Changing a minibinder against the Type IV secretion protein Rhs

The target is the Type IV secretion protein Rhs from Enterobacterales, possibly a single domain of it.

Target sequence: MITARGSFRRLTPGEITLSRFLYKNAIDYSLVKVHNASYFPFGLQNEETAVTPNGELYWPKKHFREDFSTETTRYLWWFMHEMAHVWQYQMGMNVRLRGIMSWAVTYKYSLPDYYSLADYGMEA

Starting minibinder: MSEERRLEAIFYVFDYLGPPPDDDDFSEDTIDEALRIFFSHPPFYSDDERREVRELAHSFLRLIRSR

Co-folded model of the target and the binder:
């Protein structure tokens, strides 16, 4: 499969398998696009940087790969780092969609440490 | 341990190593250094939680090395 420059592809089966090892079902993998494109336009691009705005990966030409699961450990680790940003984005989107974050509602379940909402949600 | 707590620790390891890493050969020692720093700050993790996160990170490293 060849992804044209300026286009995108979905995650490969190998990429999903490796991502599921760490992220399990915390990511909706069907929403993820892997762009063979830089996010920033001409002259603003760092050709050594991948960015993951809005839960979609953007790779510069020299670093885009058709399947990161078959690449070296360096490229796979880089890909998994970008997937962590996908997770952060989807976690923020999920919180907004639930409409739960008025302070008045959340105090009912106690937020003791200020650093993680999941701890309180799981302790019930 | 909650999925979110587990992933926050794993995210720190990825962020500590920075993208792209300097070479293809990550070490268990580098992961352990990142986790030592992460666990030294709030929110604190229990010994069982620390062990679970460490085992996951090391298992993942072994998995990607073996493919």

Every structure here is computed, and every verdict on binding is a prediction from a modeled interface, not a measurement.

1. The first mutant is D22E/F60L. In the starting binder, our first reference, loop residue Asp22 has no stable contact, while Phe60 in helix 3 rests on the target's Phe21, Leu22, Trp77 and Met80. Incorporating the pair is predicted to boost affinity, and the mutant becomes the reference. Glu22 grazes the target's Arg74, and Leu60 keeps Phe21 and Trp77. The binder's Leu7, Asp24 and Leu61 also gain contacts, so a smaller side chain at 60 may let its neighbors settle closer, though neither change is tested alone.

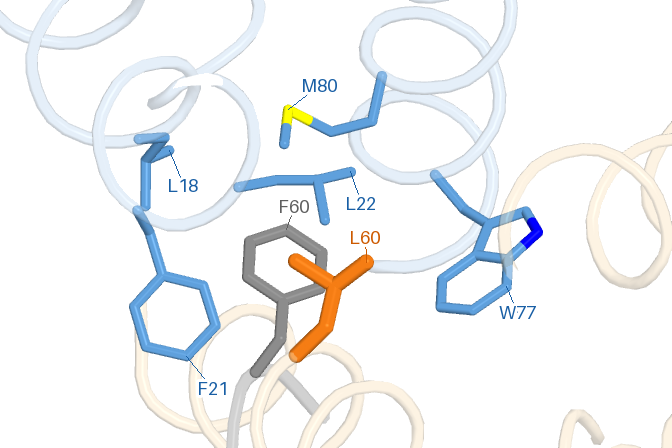
F60L beside the target's Phe21, Leu22, Trp77 and Met80, with the old side chain gray, the new one orange and target residues blue. Throughout, dashed lines are the polar contacts of just the one model drawn; the text follows the consensus of the predictions, so the two can differ.

2. P20E replaces a binder loop proline that lies against the target's Arg74 and Trp78. It is likely a wash, and the reference stays. Glu20 keeps Trp78 and forms a salt bridge with Arg74, and the binder's Gly18 gains a backbone hydrogen bond to Trp77. However, the binder's Pro21 and Asp24 lose their hydrogen bonds to Arg74, so gains and losses may cancel.

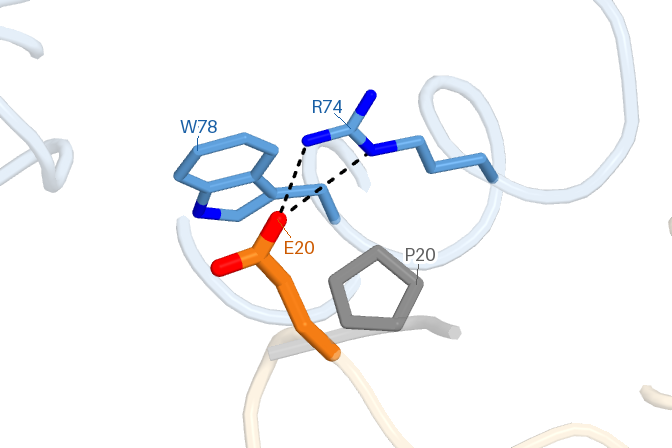
P20E with the target's Arg74 and Trp78.

3. I64E alters a helix 3 residue nestled against the target's Thr73, Leu76 and Trp77. Bearing this substitution, the binder is predicted to bind much less strongly. Glu64 makes a backbone hydrogen bond to Thr73 but loses Leu76, the binder shifts, and its loop gives up hydrogen bonds to Arg74. A carboxylate is costly to strip of water, and this largely nonpolar patch probably offers little in return.

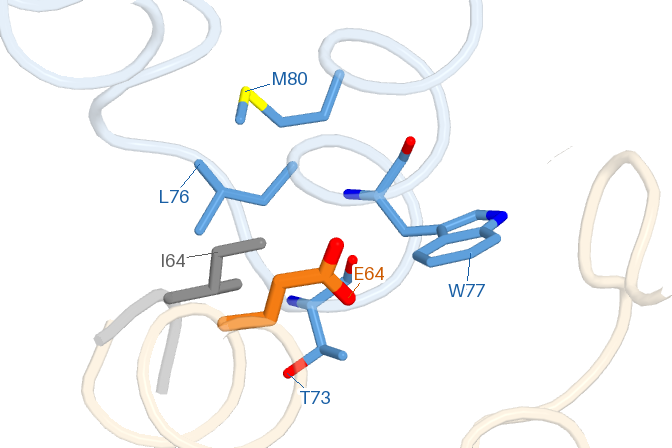
I64E among the target's Thr73, Leu76, Trp77 and Met80.

4. The binder is next altered by E3D/E22F. Glu3 in helix 1 brushes the target's Tyr23 and Lys24, and Glu22 brushes Arg74. The modeled grip is loosened, so the reference is kept. The shorter Asp3 has no lasting contact. Phe22 lies against Arg74, but the binder's Pro21 and Asp24 lose their hydrogen bonds to that residue. The ring may disturb the loop, although Asp3 could share the blame.

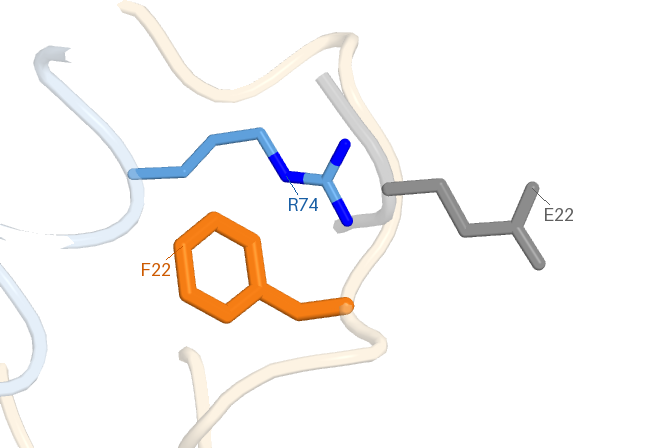
E22F near the target's Arg74, with the old binder superimposed on the new pose.

5. In V13A/F14L/D23N, the binder loses Val13, which skims the target's Trp77, and Asp23, which skims Arg74. It also loses Phe14 of helix 1, set among the target's Leu22, Trp77, Met80, His81 and Ala84. Incorporating these changes is expected to reduce affinity sharply. Ala13 loses touch, Asn23 still skims Arg74, and Leu14 retains only Trp77. An underfilled pocket at 14 is the likeliest cause, but the changes cannot be separated.

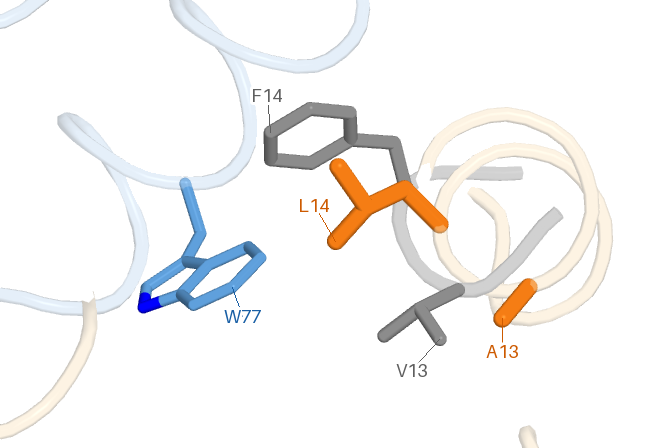
F14L and V13A beside the target's Trp77, with the old binder superimposed on the new pose.

6. F14P/E22D/L61F changes that same binder phenylalanine, along with Glu22 at the edge of the target's Arg74 and Leu61, which leans on Trp77 from helix 3. This is likely a major setback. The binder shifts, and Pro14 reaches only Trp77 and His81. Asp22 forms a salt bridge with Arg74 and Phe61 adds Thr73, without rescuing the mutant. Proline lacks the ring's bulk and tends to disrupt helices, making it the main suspect.

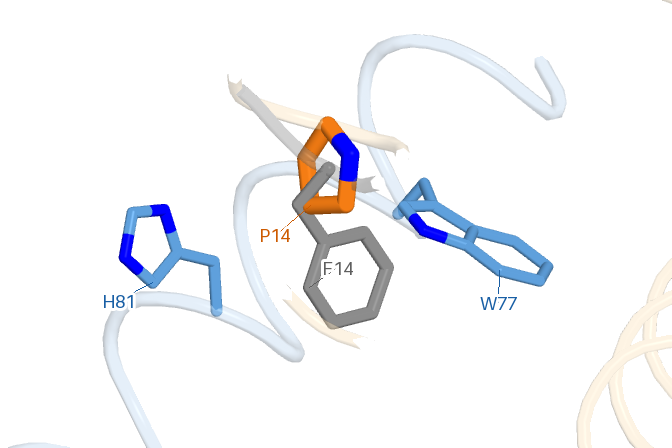
F14P with the target's Trp77 and His81, the old binder superimposed on the new pose.

7. P20K returns to the binder proline beside the target's Arg74 and Trp78. With this substitution, the binder is predicted to bind more strongly, and the mutant becomes the reference. Lys20 keeps Trp78 and reaches the target's Glu48, forming a salt bridge and a hydrogen bond to its backbone. The binder's Gly18 also bonds to Trp77, but it did so with Glu20 too. The advantage therefore probably comes from engaging Glu48 while leaving the binder's Pro21 bonded to Arg74.

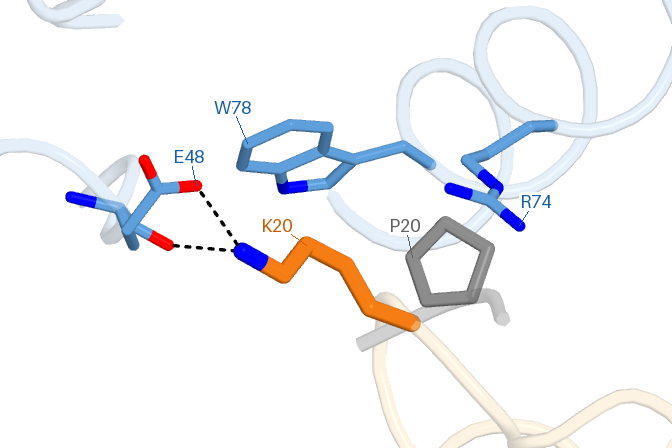
P20K with the target's Glu48, Arg74 and Trp78.

8. The binder is altered by L17K, at a helix 1 leucine that covers part of the target's Trp77. Its predicted grip is greatly loosened. Lys17 finds no stable partner, and nearby the binder's Gly18 loses its bond to Trp77 and Pro19 leaves Trp78. Unlike position 20, this site seems to need nonpolar contact and to offer no acid for lysine to pair with.

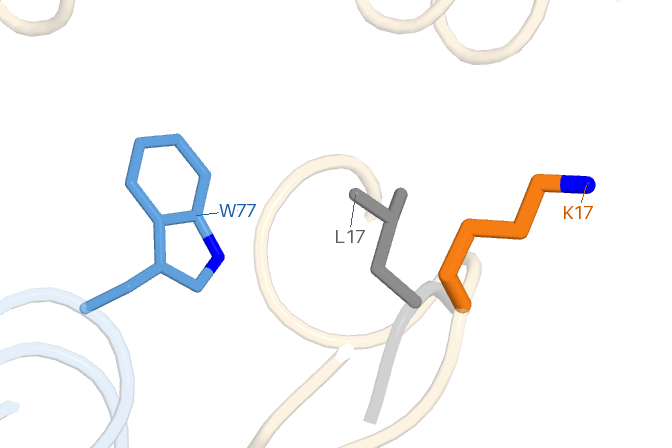
L17K beside the target's Trp77.

9. R6W/F14I/R67P involves the binder's Arg6, just touching the target's Lys24; Phe14, in its pocket; and the terminal Arg67, which lies on Leu76 and hydrogen-bonds to the backbone of Ser69. Incorporating all three should, by prediction, reduce affinity greatly. Trp6 makes only glancing contact, Ile14 loses Leu22, Met80 and the backbone bond to His81, and Pro67 disengages. Every replacement of Phe14 has now fared badly, which suggests the ring matters, though each came with other changes.

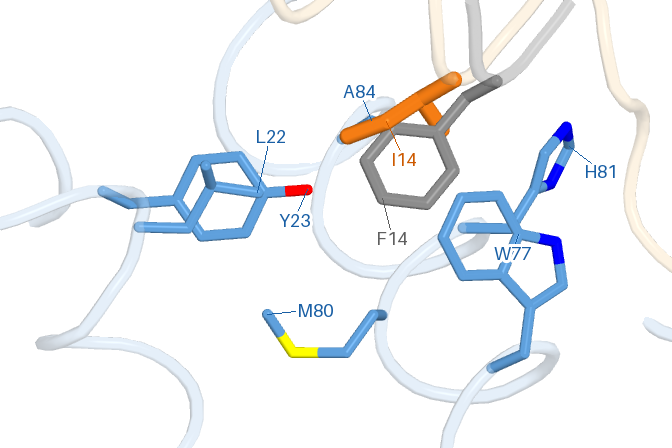
F14I among the target's Leu22, Trp77, Met80, His81 and Ala84.

10. S59A removes the hydroxyl from a helix 3 serine at the fringe of the target's Phe21. It is likely a wash, and is not carried forward. Ala59 makes the same light contact, so the hydroxyl apparently contributes little.

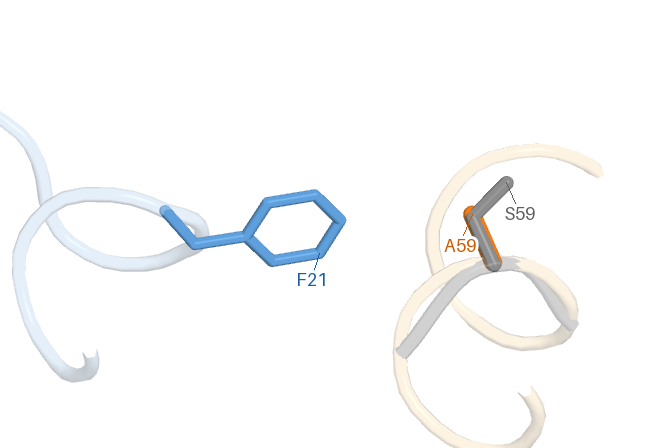
S59A next to the target's Phe21.

11. E3L/I64L/R65Y changes both ends of the binder. Glu3 grazes the target's Tyr23 and Lys24, Ile64 sits on Thr73, Leu76 and Trp77, and Arg65 grazes Thr73. Bearing these substitutions, the binder is expected to bind more strongly, and this becomes the reference. Leu3 settles against Lys24 and Ala26, and Tyr65 against Thr73. Leu64 keeps Leu76, Trp77 and a backbone hydrogen bond to Thr73. Firmer nonpolar contact at the rim plausibly helps, but the credit belongs to the set.

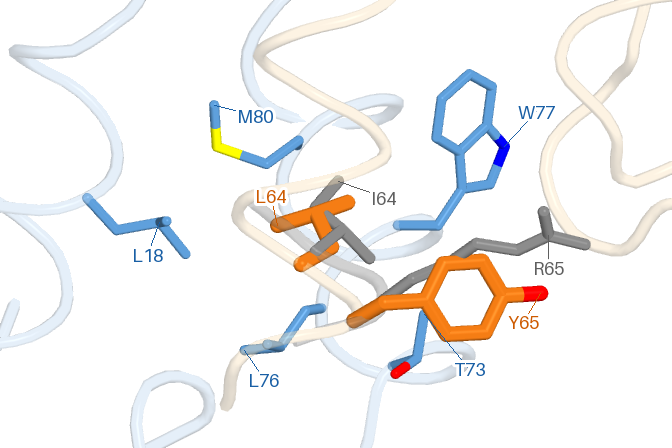
I64L and R65Y with the target's Thr73, Leu76 and Trp77.

12. The binder is altered by L7I/D23Y/F26Y. Leu7 in helix 1 meets the target's Leu22, Tyr23 and Trp87. In the loop, Asp23 now has a salt bridge with Arg74, and Phe26 rests on Thr73, Arg74 and Trp77. The computed grip is much loosened, and the mutant cannot be placed reliably on the target. With no trustworthy contacts to inspect, a lost salt bridge, a poorly fitting isoleucine and a buried hydroxyl all remain possibilities.

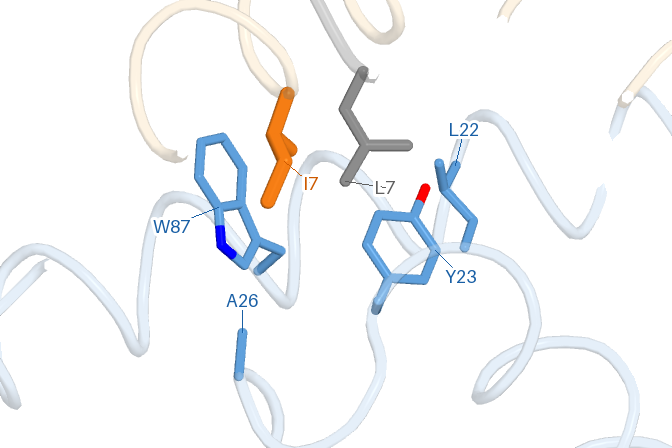
L7I with the target's Leu22, Tyr23, Ala26 and Trp87.

13. E8Q neutralizes a helix 1 glutamate that only brushes the target's Trp87. Incorporating it is predicted to reduce affinity substantially. Gln8 has no persistent contact, and the binder's Leu3 loses Ala26 while its Glu4 and Leu63 gain contacts. These small differences do not explain so large a drop.

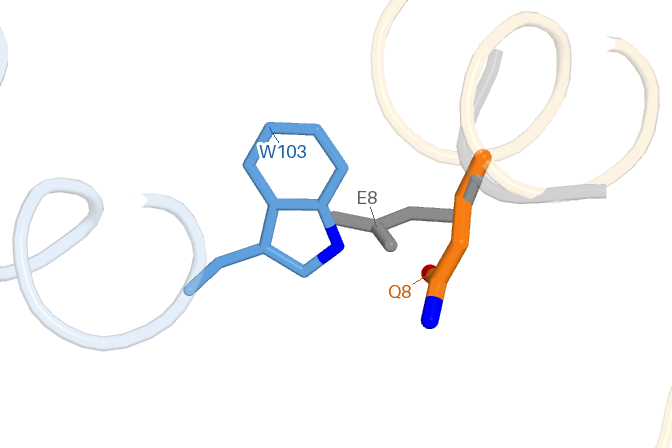
E8Q and the target's Trp103, with the old binder superimposed on the new pose.

14. F11A removes a helix 1 ring that lies across the target's Ala84, His85, Trp87 and Gln88. It is likely an improvement, and the mutant becomes the reference. Ala11 only skims Trp87 and Gln88, and nothing is gained elsewhere, so the contacts do not account for the result. Perhaps the ring fits this partly polar surface awkwardly, or alanine steadies the helix. A residue can touch a good deal of the target and still be dispensable.

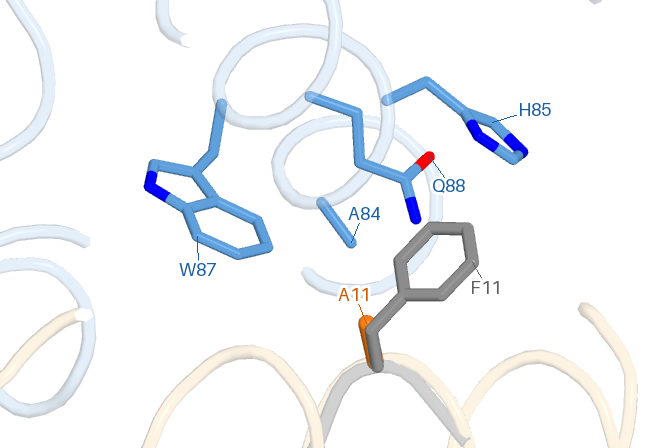
F11A facing the target's Ala84, His85, Trp87 and Gln88.

15. V13E puts an acid in place of the helix 1 valine at the edge of the target's Trp77. Bearing it, the binder is predicted to bind far less strongly, and no reliable binding arrangement emerges. The charge may be unwelcome near Trp77, or it may upset the binder's own fold.

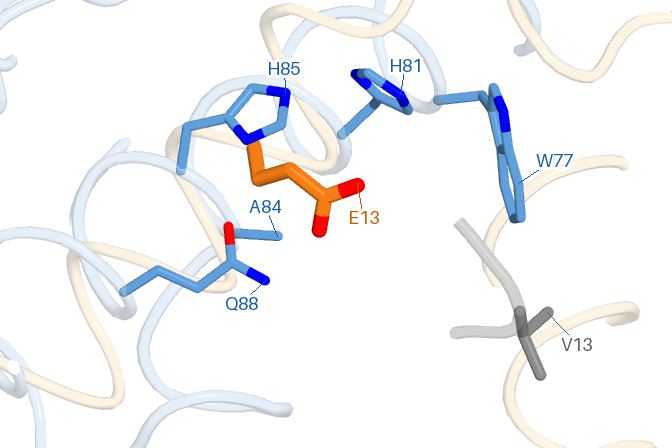
V13E near the target's Trp77 and His81, with the mutant superimposed on the reference's pose.

16. The binder is altered by L63F/R67K. Leu63 in helix 3 touches the target's Phe21, while Arg67 lies on Leu76 and bonds to the backbone of Ser69. The predicted grip stays about as it was, and so does the reference. Phe63 adds Leu18, while Lys67 keeps Leu76 but drops the hydrogen bond. Either the effects offset each other or both sites are tolerant.

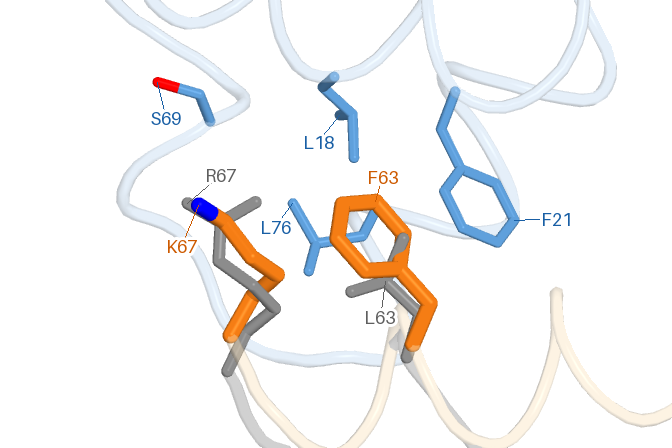
R67K and L63F with the target's Leu18, Phe21, Ser69 and Leu76, the old binder superimposed on the new pose.

17. L17M/F26L/L63Q changes the binder's Leu17, on the target's Trp77; Phe26, on Thr73, Arg74 and Trp77; and Leu63, on Phe21. Incorporating these is not expected to alter affinity much, and the reference stands. Met17 and Leu26 both still cover Trp77, and Gln63 still meets Phe21. Set against L17K, this suggests that nonpolar character matters more than exact shape at 17.

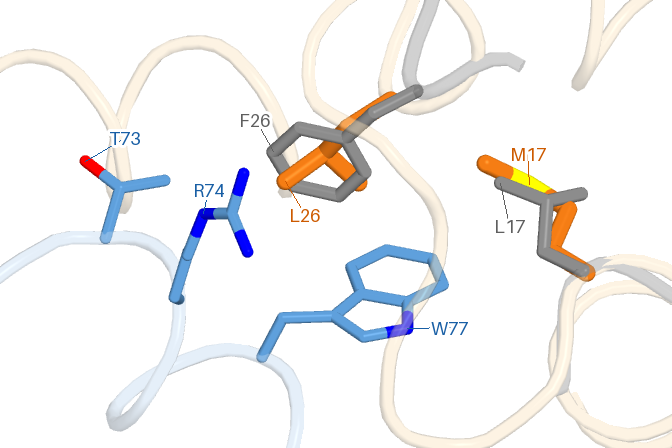
F26L and L17M with the target's Thr73, Arg74 and Trp77.

The best design is mutant 14, which carries E3L/F11A/P20K/D22E/F60L/I64L/R65Y. Its interface is modeled with confidence, and it is predicted to bind far better than the starting binder.

Final sequence: MSLERRLEAIAYVFDYLGPKPEDDDFSEDTIDEALRIFFSHPPFYSDDERREVRELAHSLLRLLYSR

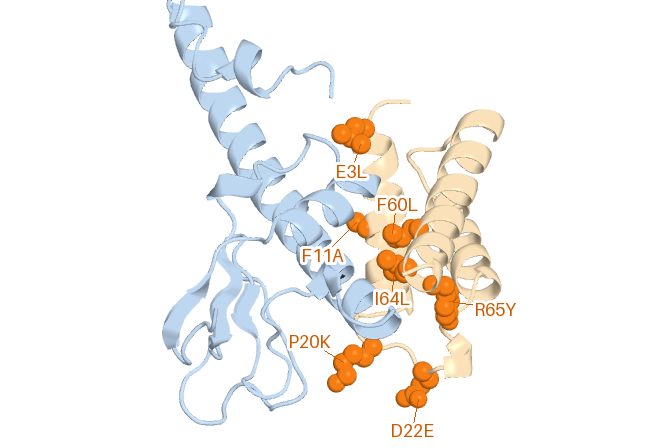
The final complex, with the target pale blue, the binder pale orange and side chains that differ from the start as orange spheres.

The predictions favor a binder that surrounds the target's Trp77 with nonpolar side chains, here from positions 14, 17, 26 and 64. Phenylalanine is favored at 14, where it also reaches Leu22, Met80, His81 and Ala84. Leucine or methionine suits 17, phenylalanine or leucine suits 26, and leucine or isoleucine suits 64. The binder's Leu7, Ile10, Leu56 and Leu60 extend this contact over the target's Phe21, Leu22, Tyr23 and Trp87, with Leu3 and Tyr65 at the rim.

In the binder's loop, the predictions favor lysine at 20 to pair with the target's Glu48, and the best design also holds Arg74 through Asp23 and the backbone of Pro21. Alanine is preferred to phenylalanine at 11, while 59 and 63 appear tolerant. The changes to avoid are glutamate at 13 or 64 and lysine at 17, all near Trp77, along with glutamine in place of Glu8 and, probably, anything smaller in place of Phe14.